# Minibinder variants against a bacterial polymerase nucleotidyl transferase domain-containing protein

Target sequence: MISLDTINKLCLKIATAYDTEKIILFGSYAQGAATEDSDIDLLVVADIDMPPAKRYGAVRKLADGIPAAFDLIVRTRSEYERLKSVLNDIVYFADKYGKVIYDRSAQR

Starting binder sequence: MLVFYFKIMYKDFREQNPGAKLPENKKSLVEFLEKNFRIVLYLADESIEKMSEEELNSELDEILEIIKENQ

Co-folded model of the target and the binder:
Amino acid sequence: MISLDTINKLCLKIATAYDTEKIILFGSYAQGAATEDSDIDLLVVADIDMPPAKRYGAVRKLADGIPAAFDLIVRTRSEYERLKSVLNDIVYFADKYGKVIYDRSAQR
Amino acid sequence: MLVFYFKIMYKDFREQNPGAKLPENKKSLVEFLEKNFRIVLYLADESIEKMSEEELNSELDEILEIIKENQ
């Protein structure tokens, strides 16, 4: 099982590198159902100044060297606001049933 | 993890689709899940890949039971 400290280290790296509004842990880790084989599901809400096709790879690079299976979903603030109301969308599930582990509004 | 995620999302589905036609057998259930619960299938993908056919059938039977009990 991967520790919350390890997950938080990645979150800090992402928030340091990019204009990040929030990061939401979802899936089995957030629901208390994780096993040894579970991926760590993260929704990254960030406005990244690069073409959309490159944003996932840029965020994914920050997880290099962390011995964990991260499943990263990267969405802009605009996409997040639109998709969090769409029942069958991953953003909806993450927003309603996930755990916010980084939130810009909680920073000094 | 299929039944686990289905239970979570089924509540929301019923609230937002109170008049929806519900599946009564396994064939219609698979179609129903693919149409309305693709997020559940996505979240459970690794678990499903590791299941035998027998295990998957058992999970689908459990889902039908949940649907029947919550009509």
């Amino acid at each position: 099982m991967i520790s919350l400290d390890t997950i938080n280290k990645l979150c800090l790296k992402i928030a340091t590198a990019y204009d990040t509004e929030k990061i939401i842990l979802f899936g089995s880790y957030a629901q208390g159902a994780a096993t040894e084989d579970s991926d760590i599901d993260l929704l990254v809400v960030a406005d990244i100044d690069m073409p959309p096709a490159k944003r996932y790879g840029a965020v994914r690079k920050l997880a290099d060297g962390i011995p964990a299976a991260f499943d990263l979903i990267v969405r802009t603030r605009s996409e997040y606001e639109r998709l969090k109301s769409v029942l069958n969308d991953i953003v909806y599930f993450a927003d309603k049933y996930g755990k916010v582990i980084y939130d810009r509004s909680a920073q000094r | 993890m299929l039944v686990f995620y289905f239970k979570i999302m089924y509540k929301d589905f019923r609230e937002q689709n109170p008049g929806a036609k519900l599946p009564e057998n396994k064939k219609s259930l698979v179609e129903f899940l693919e149409k309305n619960f693709r997020i559940v299938l996505y979240l459970a993908d690794e678990s499903i890949e590791k299941m035998s056919e027998e295990e998957l059938n058992s999970e689908l039977d459990e889902i039908l039971e949940i649907i029947k009990e919550n009509q």

All structures and outcomes described here were computed, and none came from a measurement.

## 1. F to A at position 37

The first variant changed F to A at position 37, a binder loop residue that only grazed the target's N88. Computed binding went down sharply, and the starting design was kept. The variant could not be placed reliably on the target. So light a contact does not explain the loss, though the ring may have supported the binder's own fold.

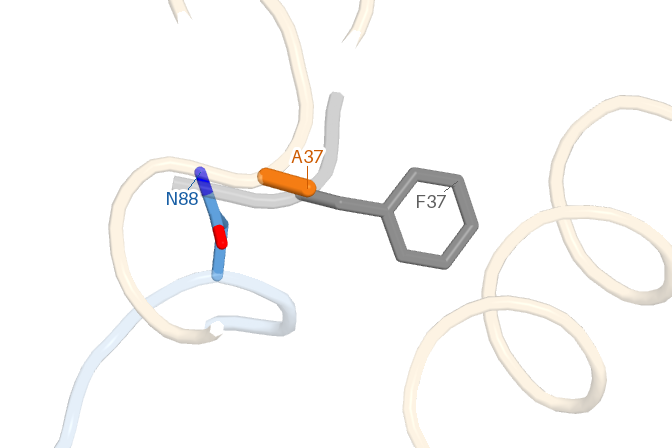
F to A at position 37 beside target N88, with the old side chain gray, the new one orange and the target residue blue. In every panel, a dashed line is a polar contact in that particular model; some don't hold up in repeat predictions, and the text doesn't count them.

## 2. K to T at position 35

K35, in the binder's second helix, also brushed the target's N88 and was replaced by T. This variant ranked about level with the starting design and was not retained. Threonine made the same marginal contact, suggesting that the interface depended little on this side chain.

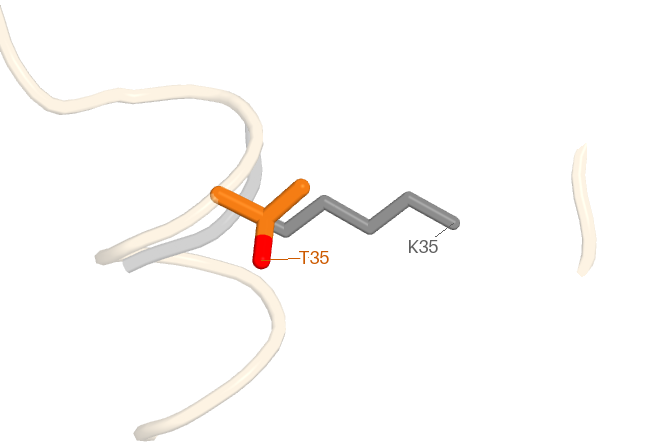
K to T at position 35, with no target residue near enough to be shown.

## 3. Q to M at position 16

In the binder's first helix, Q16 lay against the target's L87 and hydrogen-bonded to its Y92. Replacing it with M left computed binding essentially unchanged, so Q stayed. Methionine rested on both target residues without the hydrogen bond, and its nonpolar contact may have made up for the lost polar one.

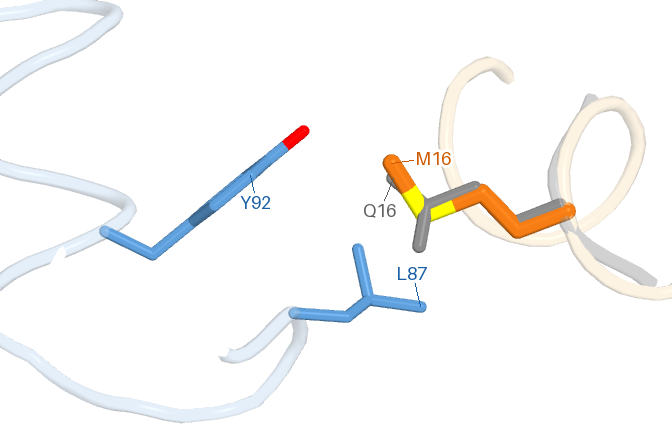
Q to M at position 16, with target L87 and Y92.

## 4. F to W at position 37 and I to E at position 39

This variant put W in place of binder F37, which skimmed target N88, and E in place of binder I39. That isoleucine, in the third helix, sat against target I90 and hydrogen-bonded through its backbone to target N88. The pair ranked far lower than the starting design and was dropped. No dependable bound structure emerged. A carboxylate beside nonpolar I90 or an oversized ring in the loop could each have been responsible.

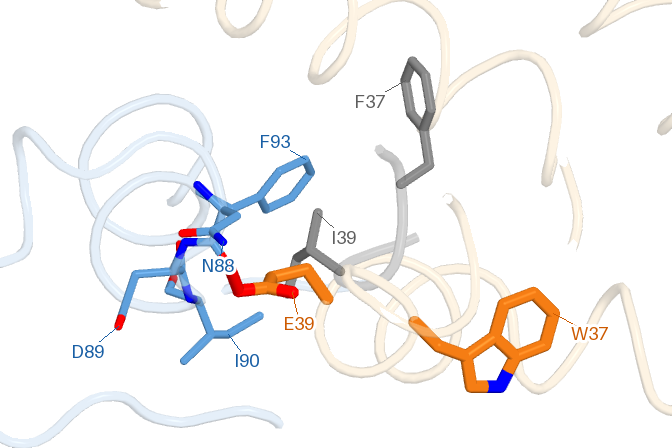
F to W at position 37 and I to E at position 39, with target N88, D89, I90 and F93.

## 5. E to Y at position 46

E46, in the binder's third helix, held its negative charge close to that of target D39 and was changed to Y. Computed binding went down, and the starting design remained the best so far. The modelled placement was too uncertain to assign contacts. Any relief from charge repulsion was perhaps outweighed by fitting a bulky ring against a polar loop.

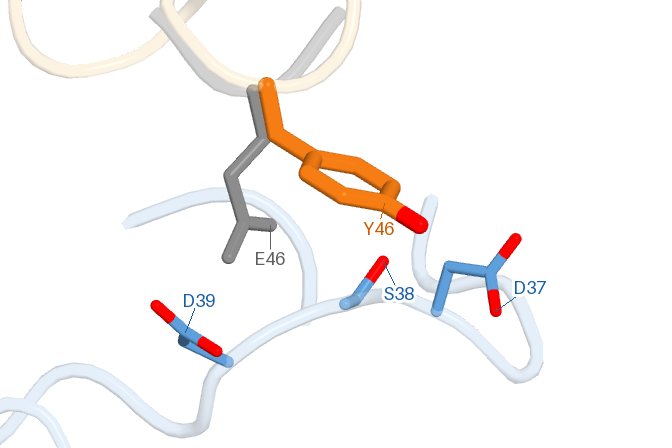
E to Y at position 46, with target D37, S38 and D39.

## 6. I to F at position 8

Binder I8, which leaned on target Y97 from the first helix, was replaced by F. The variant ranked lower and was set aside. It gave no trustworthy arrangement on the target. Both side chains are hydrophobic, so the larger size or flat shape of phenylalanine was a plausible cause.

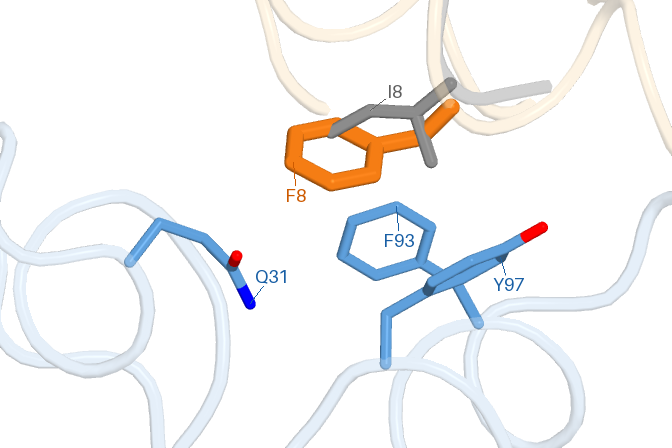
I to F at position 8, with target Q31, F93 and Y97.

## 7. R to S at position 38

R38, early in the binder's third helix, engaged target N88 only through a backbone hydrogen bond. With S in its place, computed binding went up, and this became the best design so far. Serine kept the backbone bond and added a side-chain hydrogen bond to N88. Its short reach probably put the hydroxyl where the long arginine could offer no partner.

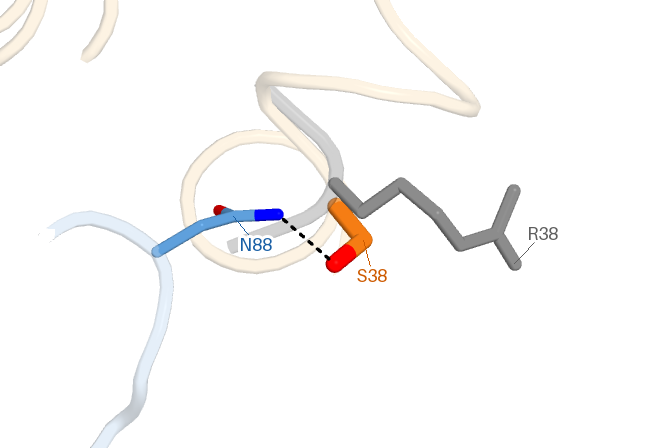
R to S at position 38, with target N88.

## 8. M to Q at position 1 and E to K at position 46

On the design carrying S38, Q replaced binder M1, which touched target A33, and K replaced binder E46, which faced the like charge of target D39. The ranking hardly moved, and neither replacement was kept. K46 formed a salt bridge with D39, while Q1 had no lasting contact. A gain and a loss may have cancelled, or both changes may have mattered little.

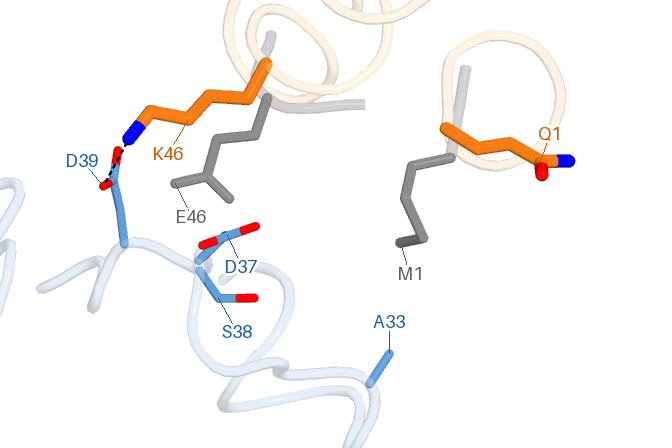
M to Q at position 1 and E to K at position 46, with target A33, D37, S38 and D39.

## 9. D to R at position 45 and E to R at position 46

Neighbouring acidic residues in the binder's third helix both became R. D45 had no stable target contact, and E46 still lay near target D39. The variant ranked higher, and both replacements were carried forward. R45 formed salt bridges with target D39 and D71, and R46 with D39. Presenting positive instead of negative charge to this acidic patch likely helped, although this variant alone could not divide the credit.

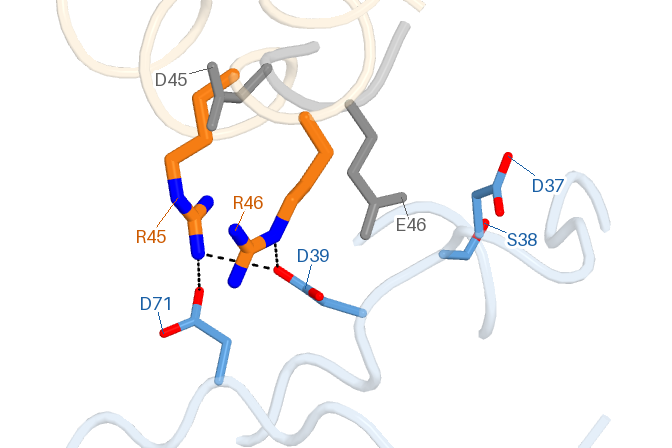
D to R at position 45 and E to R at position 46, with target D37, S38, D39 and D71.

## 10. M to R at position 9

M9, in the binder's first helix, nestled among target L87, Y92 and F93 and was changed to R. Computed binding went down steeply, so methionine was retained. No reliable complex was predicted. This hydrophobic patch probably could not compensate a charged group for the water it would have to shed.

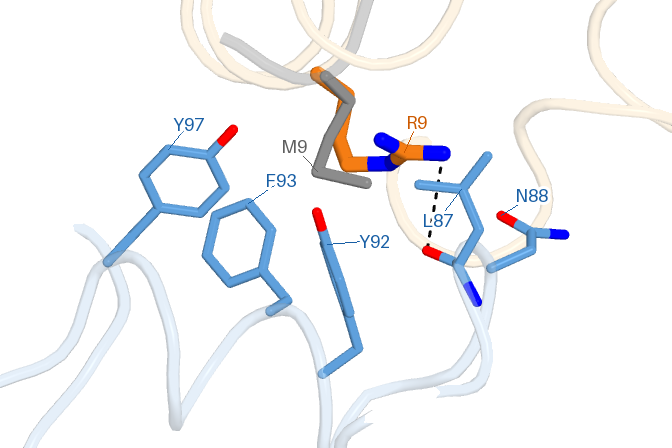
M to R at position 9, with target L87, N88, Y92, F93 and Y97.

## 11. R to G at position 45

Binder R45, now paired with target D39 and D71, was replaced by G. This ranked lower than the best design so far, and R45 stayed. Glycine made no persistent contact, although binder R46 gained a hydrogen bond to the backbone of target D37. The result suggested that the salt bridges of R45 were useful, but glycine may also have loosened the helix.

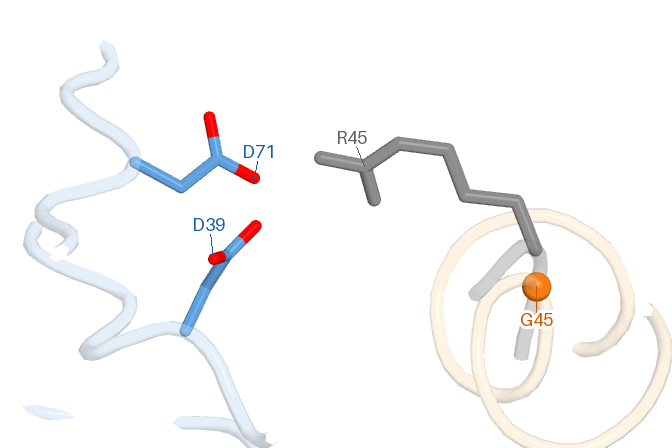
R to G at position 45, with target D39 and D71.

## 12. Y to N at position 5 and L to Y at position 43

Binder Y5 lay against target G27 and F93 and hydrogen-bonded to the backbone of target S28, while binder L43 touched target F26, I90 and F93. They were changed to N and Y, respectively. Computed binding went far down, and both replacements were discarded. The binder's position on the target was left uncertain. Losing the ring at position 5, crowding at position 43, or both could have disturbed the packing around F93.

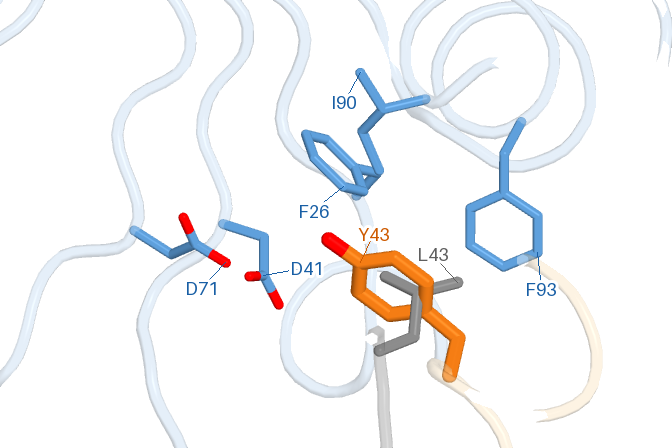
L to Y at position 43, with target F26, D41, D71, I90 and F93.

## 13. L to V at position 43

Here binder L43 alone was changed, to V, at its site against target F26, I90 and F93. The variant ranked far lower, and leucine was kept. Valine reached only F93, and contacts shifted elsewhere. Binder Y5 lost its bond to target S28 and met Q31, binder M9 left target Y92 and F93 and touched N88, and binder I39 picked up target F93. The shorter side chain seemed to underfill the site and unsettle the first helix's contacts as well.

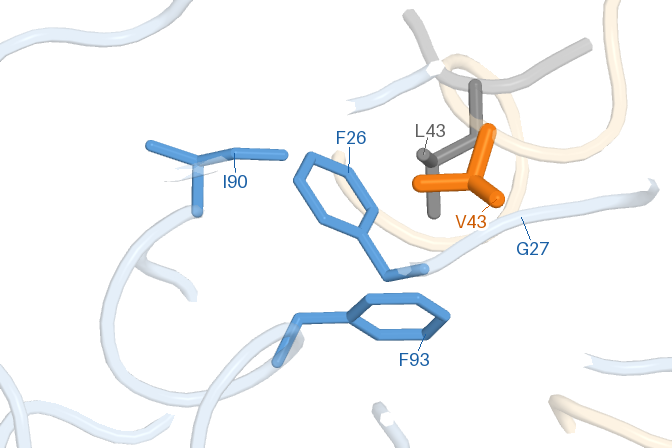
L to V at position 43, with target F26, G27, I90 and F93.

## 14. I to N at position 39

In the best design so far, binder I39 lay along target N88, D89 and I90, with a backbone hydrogen bond to N88. Changing it to N sent computed binding up, and the replacement was carried forward.

Asparagine kept that packing, bonded backbone to backbone with N88, and added hydrogen bonds to the backbone of target L87 and D89. Its amide probably suited the loop's exposed peptide groups. Nearby, binder S38 traded its earlier bonds to target N88 for one to that residue's backbone, and the backbone of binder K35 also bonded to N88. Binder Y42 gained contact with target I73, while binder R45 lost its salt bridge to target D39.

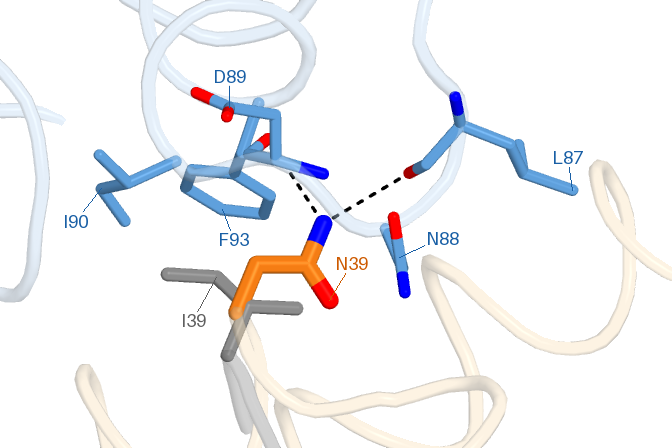
I to N at position 39, with target L87, N88, D89, I90 and F93.

## 15. N to L at position 36 and N to K at position 39

L replaced N36, which scarcely met target N88 from the binder's second helix, and K replaced binder N39, which held the target's backbone from L87 to D89. The pair ranked far lower and was not kept. No credible bound arrangement was found. Lysine cannot both donate and accept hydrogen bonds as the amide can, a possible cause, though the effect of L36 was not separated.

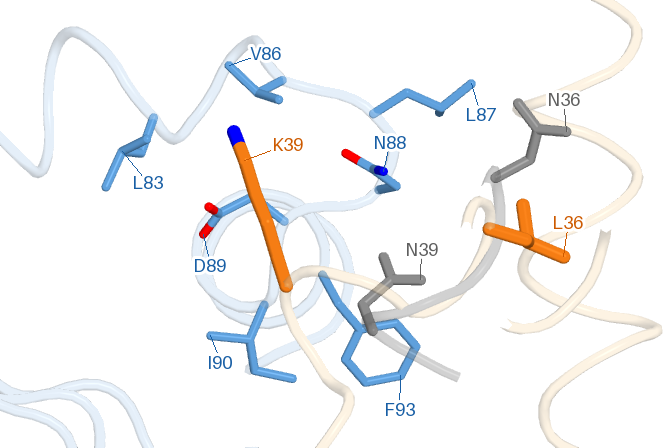
N to L at position 36 and N to K at position 39, overlaid on the earlier design's pose, with target residues including L87, N88, D89 and I90.

## 16. Y to L at position 5

Binder Y5, still against target G27 and F93 and bonded to the backbone of target S28, was replaced by L. Computed binding went down, so tyrosine remained. Leucine touched only F93. Elsewhere, binder R45 regained its salt bridge to target D39, and binder Y42 lost target I73. Hydrophobic contact alone apparently did not substitute for the reach and hydroxyl of tyrosine.

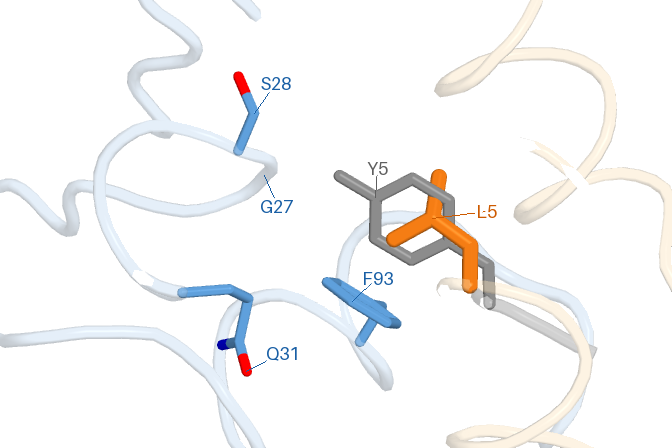
Y to L at position 5, with target G27, S28, Q31 and F93.

## 17. F to Y at position 13

F13, in the binder's first helix, rested on target L87 and was changed to Y. Computed binding held about steady, and the replacement was not adopted. Tyrosine made the same contact, and its hydroxyl appeared to find no partner on the target.

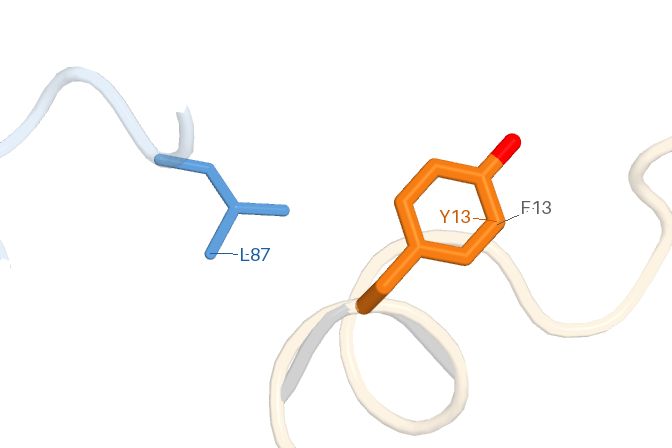
F to Y at position 13, with target L87.

## The best design and what the predictions favor

The best design overall came from variant 14 and ranked far higher than the start. It carried R to S at position 38, I to N at position 39, D to R at position 45 and E to R at position 46.

Final binder sequence: MLVFYFKIMYKDFREQNPGAKLPENKKSLVEFLEKNFSNVLYLARRSIEKMSEEELNSELDEILEIIKENQ

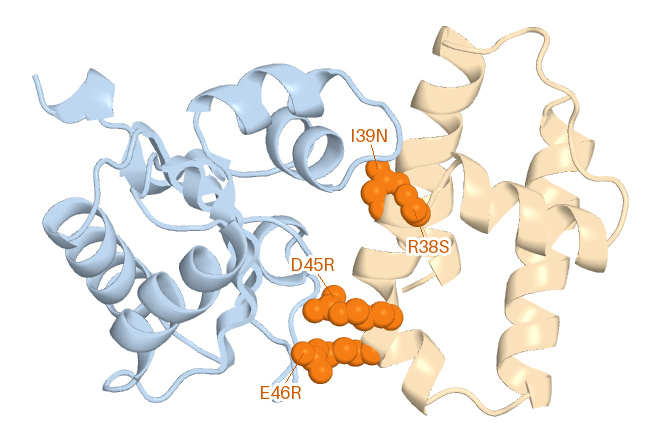
The whole final complex, with the target pale blue, the binder pale orange and the side chains that differ from the start as orange spheres.

The predictions favor a closely fitted hydrophobic center around target F93. On the binder, that means leucine at position 43, methionine at 9, isoleucine at 8 against target Y97, and tyrosine at 5, which also bonds to the target's backbone. Binder D12, bonded to target Y92, K96 and Y97, and binder Y42, bonded to target D71, belonged to the modelled interface too but were never varied.

Beside that center, the predictions favor small, neutral hydrogen-bonding side chains at binder positions 38 and 39, facing the target's L87 to D89 loop. They also favor the arginine pair at binder positions 45 and 46, facing target D39 and D71. Binder positions 13, 16 and 35 tolerated the replacements tried.

Predicted binding argues against a charge at binder position 9, a shorter side chain at 43, an aromatic ring at 8 or 46, glycine at 45, and removing the ring at 5 or 37. Charged residues at binder position 39 also look unfavorable, although they were tried only alongside other replacements.